An exposed β-strand poses a mixed chemical problem: its backbone offers hydrogen bonds with strict geometry, while the surrounding side chains must shed water to meet a partner. On the DUF4926 domain-containing protein, such a strand lay between an acidic turn and a largely nonpolar patch, and variants of an 86-residue minibinder were compared at this site. All structures and changes in binding were computed, and none was confirmed by measurement.

Target sequence: MDERFLVELTYKGEVLKYDAEVRNYGYVQKVAVDIDGLLVQFEPDEEGCYRALISPEQVNSKDNKLEIGLLQAIAQKLESLQP

Starting binder: MIRAGVFRNKRGQYVALIAGSDGFVYVNRVTDPNNVRLGGPLDPNPSGERVRFFNELARLLRASGFEFDPVHSRKLIDRLEARLAQ

Binder Val25 and Val27, in strand 3, initially paired with the backbone of target Ile54 and Ala52, while the binder's first helix lay against target Ile54, Pro56, Val59 and Ile68. Each round introduced mutations into the incumbent, the best binder up to that point.

## Round 1: position 24

The mutation p.Phe24Tyr added a hydroxyl to a ring resting on target Leu53, Ile54 and Ser55. Predicted association was on par with the incumbent, which was retained. Tyrosine preserved the packing and formed a hydrogen bond to target Gln41, perhaps only repaying the cost of desolvation.

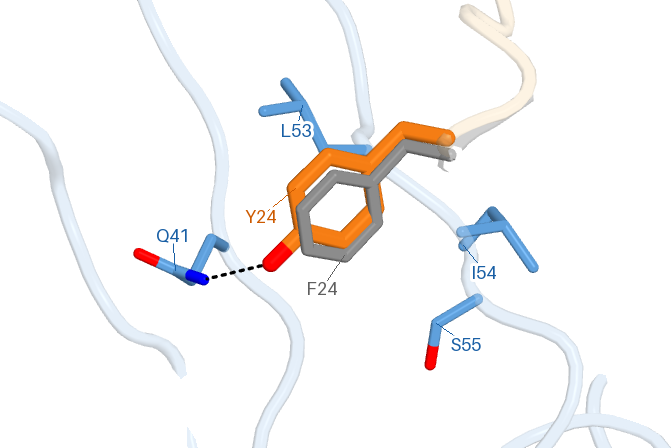
The p.Phe24Tyr site, with the old side chain gray, the new one orange, and target Gln41, Leu53, Ile54 and Ser55 blue. Only one of the repeated predictions is pictured each time, with dashes for its possible hydrogen bonds; the text follows the consensus of the predictions, so the two can differ.

## Round 2: positions 29 and 61

Here p.Arg29Lys accompanied p.Leu61Lys. The arginine had lain against target Gln72 and Gln76 and formed a salt bridge with Glu79; the leucine had touched target Ile68. Per the model, the pair probably impaired recognition severely, and it was discarded. The variant could not be placed reliably. Losing the guanidinium group, bringing charge to a nonpolar contact, or both may have been responsible.

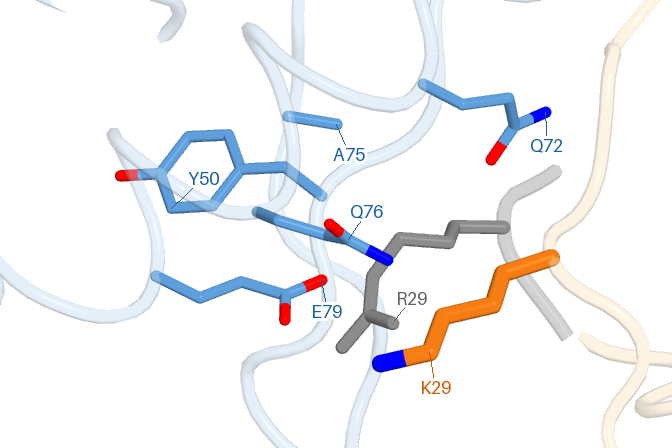
The p.Arg29Lys site with target Gln72, Gln76 and Glu79.

## Round 3: positions 14 and 28

The mutation p.Tyr14Leu altered a strand 2 residue without a steady partner, and p.Asn28Thr a strand 3 residue touching target Arg51. The computed outcome was a complex of essentially unchanged stability, and neither was kept. Leucine made no lasting contact and threonine still met target Arg51, suggesting some tolerance at both positions.

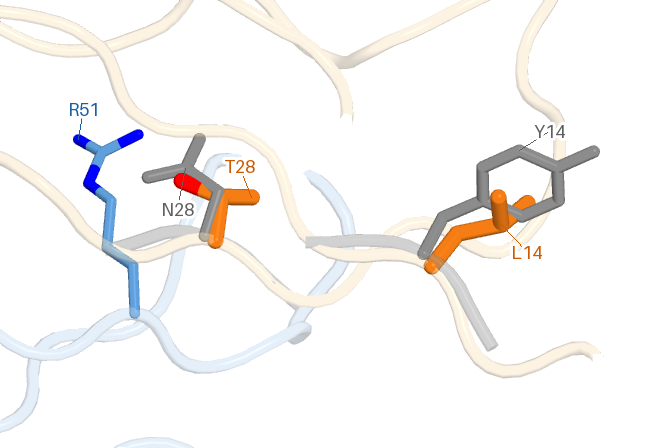
The p.Asn28Thr and p.Tyr14Leu sites with target Arg51.

## Round 4: positions 23 and 27

In strand 3, p.Gly23Met replaced a glycine grazing target Ile54 and Pro56, and p.Val27Asn a valine paired with target Ala52. Their effect was to reduce predicted binding sharply, so the incumbent stood. No dependable bound arrangement emerged. Methionine may have crowded the strand, or asparagine, a poorer strand former than valine, may have disturbed its pairing.

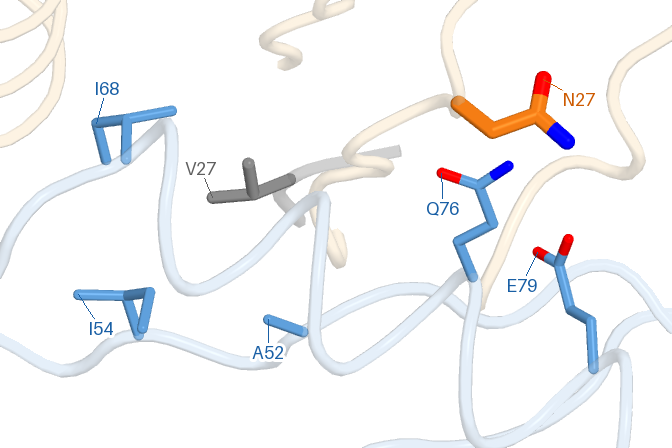
The p.Val27Asn site, with the variant superimposed on the earlier design's pose, beside target Ala52, Ile54 and Ile68.

## Round 5: positions 23 and 29

The mutation p.Gly23Asn changed the same glycine, while p.Arg29Glu reversed the charge that had paired with target Glu79. As a result, much predicted affinity was lost, and both were dropped. The binding geometry was again uncertain. Repulsion from target Glu79 was a plausible cause, although inseparable from the loss of glycine.

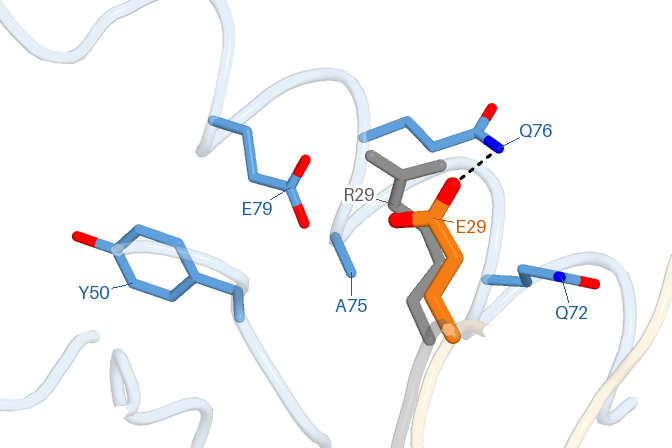
The p.Arg29Glu site with target Tyr50, Gln76 and Glu79.

## Round 6: positions 26 and 27

With p.Tyr26Lys and p.Val27Thr, the binder exchanged a ring lying across target Arg51 and Leu53 and the valine paired with target Ala52. Modelled association was disfavored relative to the incumbent, which remained. Threonine kept the pairing and touched target Ile54, but lysine retained only target Leu53. Binder Arg37 also lost its packing against target Asp45, and binder Gly39 its hydrogen bond to target Arg51. A cation may have been a poor neighbor for that target arginine, though threonine could have contributed.

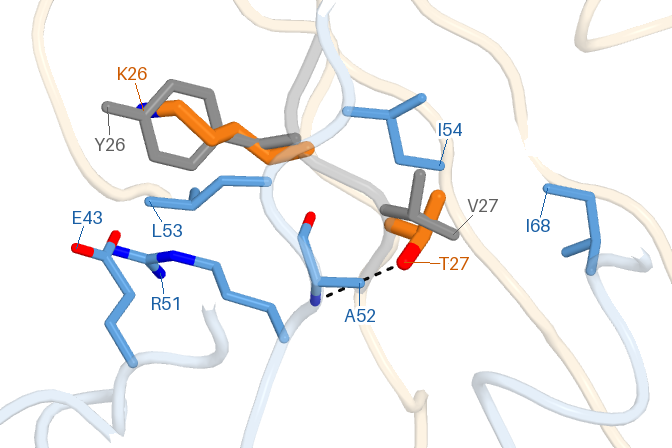
The p.Tyr26Lys and p.Val27Thr sites with target Arg51, Ala52, Leu53 and Ile54.

## Round 7: positions 31 and 53

The mutation p.Thr31Arg changed a loop residue with no persistent contact, and p.Phe53Ala removed a helix 1 ring touching target Ile54, Ser55, Pro56 and Val59. Per the model, they probably enhanced recognition, and both were carried forward.

The new arginine met target Cys49 and formed a salt bridge with target Glu79. Alanine and binder Glu49 both touched target Pro56, while binder Arg37 lost salt bridges to target Asp45 and Glu47. The added charge pair, an easier seating of the helix, or both could explain the gain.

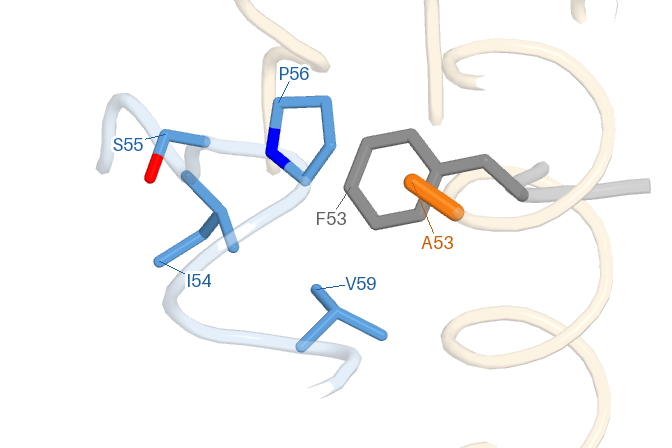
The p.Phe53Ala site with target Ile54, Ser55, Pro56 and Val59.

## Round 8: position 50

In helix 1, p.Arg50Met replaced an arginine that only brushed target Pro56. The predicted outcome was a more stable complex, and this variant became the incumbent. Methionine settled against the proline, whose nonpolar ring probably suited an uncharged, flexible neighbor.

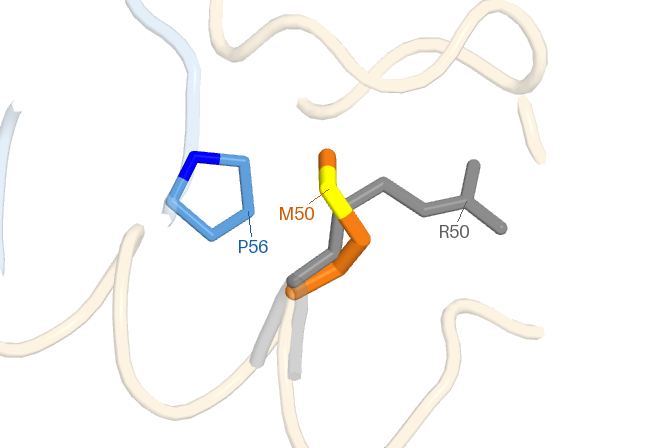
The p.Arg50Met site with target Pro56.

## Round 9: position 66

The mutation p.Phe66Asp put an acid in place of a loop aromatic in marginal contact with target Ile68. In essence, it left predicted binding as it was and was not adopted. Aspartate found no steady partner, implying that the ring had contributed little to the interface.

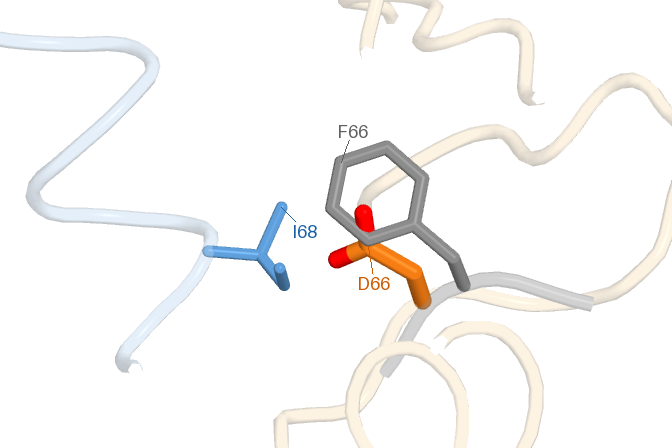
The p.Phe66Asp site with target Ile68.

## Round 10: positions 23 and 24

Together, p.Gly23Ile and p.Phe24Trp enlarged the glycine skimming target Ile54, Ser55 and Pro56 and the ring covering target Leu53, Ile54 and Ser55. Computed affinity fell as a result, and the incumbent stayed. Both residues kept their predecessors' partners, so the contacts did not explain the decline.

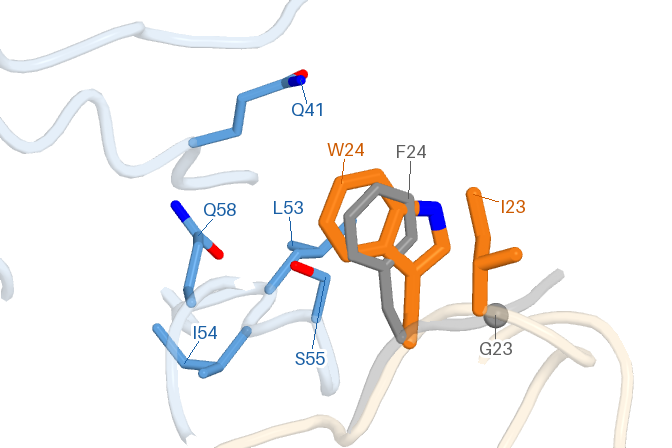
The p.Gly23Ile and p.Phe24Trp sites with target Leu53, Ile54 and Ser55.

## Round 11: positions 23 and 57

The mutation p.Gly23Ala added a methyl to that glycine, and p.Leu57Phe enlarged a helix 1 residue resting on target Ile54 and Val59. For this binder, predicted association was disfavored, and it was set aside. Phenylalanine additionally reached target Leu66, Ile68 and Leu71, while alanine made only glancing contacts. However, binder Phe24 traded target Leu53 and Ser55 for Val59 and a backbone bond to Ile54, and binder Val15 left target Gln72. The added bulk may have shifted the whole interface.

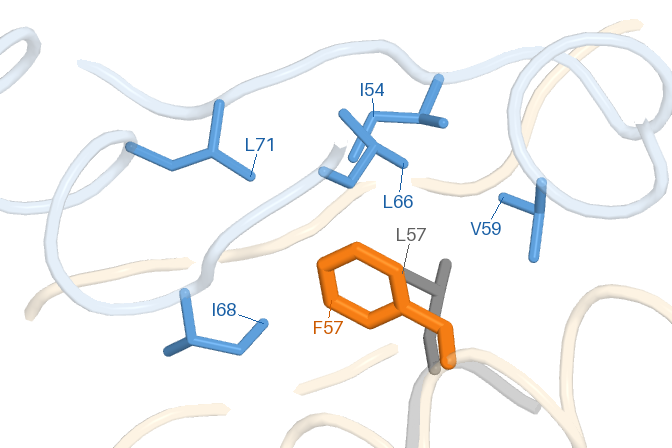
The p.Leu57Phe site with target Ile54, Val59, Leu66, Ile68 and Leu71.

## Round 12: positions 37 and 39

In a binder loop, p.Arg37Ala shortened a residue lying along target Asp45, Glu46 and Glu47, and p.Gly39Glu replaced one scarcely reaching target Glu43 and Arg51. According to the model, recognition probably improved, and both mutations entered the incumbent.

Alanine still touched target Asp45. The new glutamate's backbone formed hydrogen bonds to target Glu46 and Arg51, and the backbones of binder Leu38 and Arg29 gained bonds to target Glu46 and Tyr50, respectively. These main-chain interactions may have outweighed the like charge now near target Glu46, although neither mutation was tested alone.

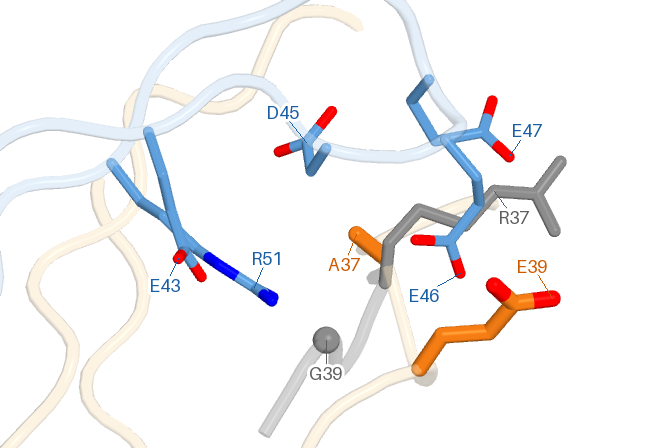
The p.Arg37Ala and p.Gly39Glu sites with target Asp45, Glu46, Glu47 and Arg51.

## Round 13: positions 25 and 26

The pair p.Val25Phe and p.Tyr26Asn altered the valine bonded to the backbone of target Ile54 and the ring over target Arg51 and Leu53. The modelled complex was greatly destabilized, and both were rejected. Phenylalanine kept the backbone bond and leaned on target Ile54 and Pro56. Asparagine hydrogen-bonded to target Arg51 but left Leu53, and binder Arg29 lost its pairing with target Tyr50. Either the missing tyrosine or the new bulk may have unsettled the strand.

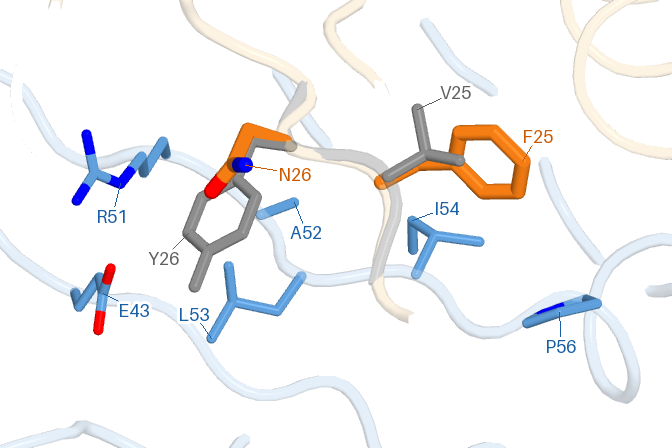
The p.Val25Phe and p.Tyr26Asn sites with target Arg51, Leu53, Ile54 and Pro56.

## Round 14: position 56

The mutation p.Glu56Asp shortened a helix 1 acid touching target Val59. It basically left computed binding as it was, and glutamate was retained. Aspartate reached the same valine, so the extra methylene appeared dispensable.

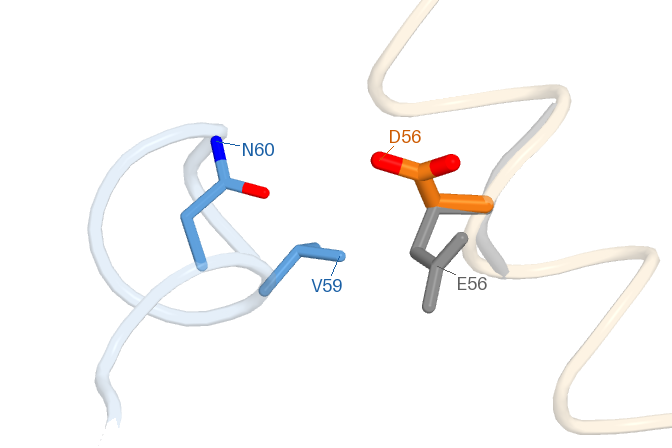
The p.Glu56Asp site with target Val59 and Asn60.

## Round 15: positions 26 and 38

Here p.Tyr26Asp removed the ring spanning target Arg51 and Leu53, and p.Leu38Gln changed a loop residue whose backbone bonded to target Glu46. A large loss of predicted affinity resulted, and neither was kept. Aspartate formed a salt bridge with target Arg51 but missed Leu53, while glutamine had no stable contact. The backbones of binder Arg29 and Glu39 lost bonds to target Tyr50 and Glu46, respectively. The charge pair apparently could not offset these losses.

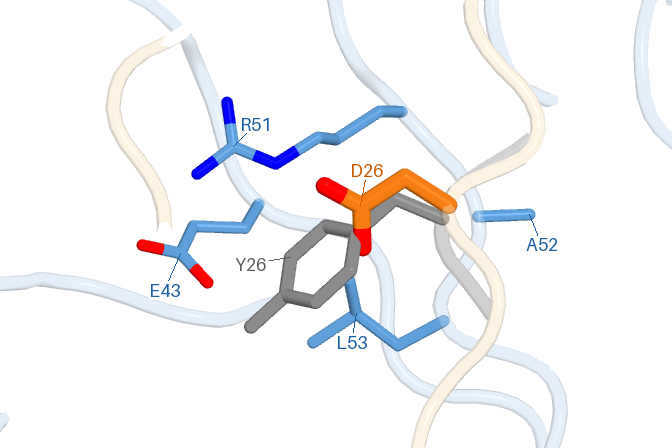
The p.Tyr26Asp site with target Glu43, Arg51 and Leu53.

## Round 16: positions 35 and 72

The mutation p.Asn35Ser changed a loop residue grazing target Glu47, and p.His72Arg a helix 2 residue without a regular partner. Association was predicted to be on par with the incumbent, which stood. Arginine remained unengaged, and serine formed a hydrogen bond to target Glu47 that may have offered little over one to water.

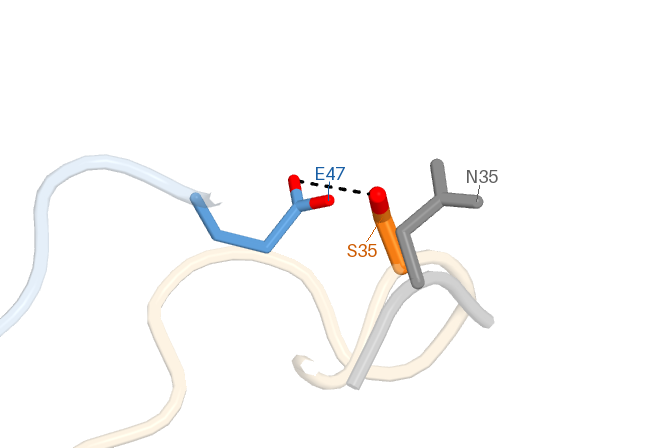
The p.Asn35Ser site with target Glu47.

## The preferred binder and its interface

The best design came from round 12 and carried p.Thr31Arg, p.Arg37Ala, p.Gly39Glu, p.Arg50Met and p.Phe53Ala. Its interface was modelled with confidence, and its predicted binding far exceeded that of the starting binder.

Final binder: MIRAGVFRNKRGQYVALIAGSDGFVYVNRVRDPNNVALEGPLDPNPSGEMVRAFNELARLLRASGFEFDPVHSRKLIDRLEARLAQ

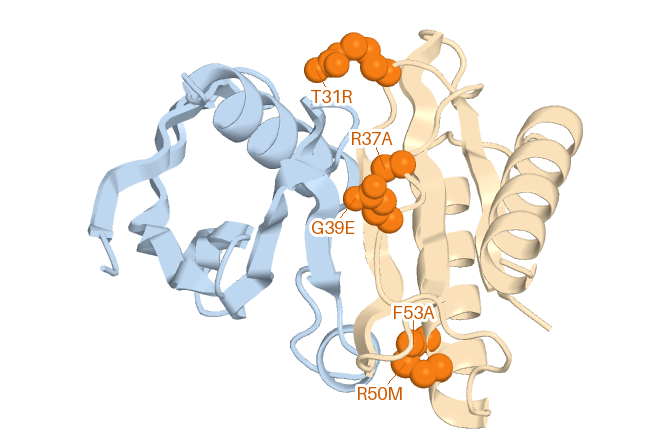
The final complex, with the target pale blue, the binder pale orange, and side chains differing from the start as orange spheres.

The predictions favored a binder strand paired through positions 25, 27 and 29 with target Ile54, Ala52 and Tyr50, carrying valines at 25 and 27 and aromatics over target Leu53: phenylalanine or tyrosine at 24 and tyrosine at 26. Binder Arg29 and Arg31 addressed target Glu79, while the loop bearing Ala37 and Glu39 engaged the acidic turn largely through its backbone. In helix 1, the preferred combination was methionine at 50, a small residue at 53 and leucines at 57 and 61, covering target Ile54, Pro56, Val59 and Ile68.

The predictions disfavored variants that replaced binder Gly23, Tyr26 or Arg29, made position 27 polar, charged position 61, or placed larger aromatics at 25 or 57 or tryptophan at 24, although each caution rested on paired mutations. Extra side-chain hydrogen bonds brought no evident benefit; the model preferred designs that kept the strand pairing and its neighboring nonpolar packing intact.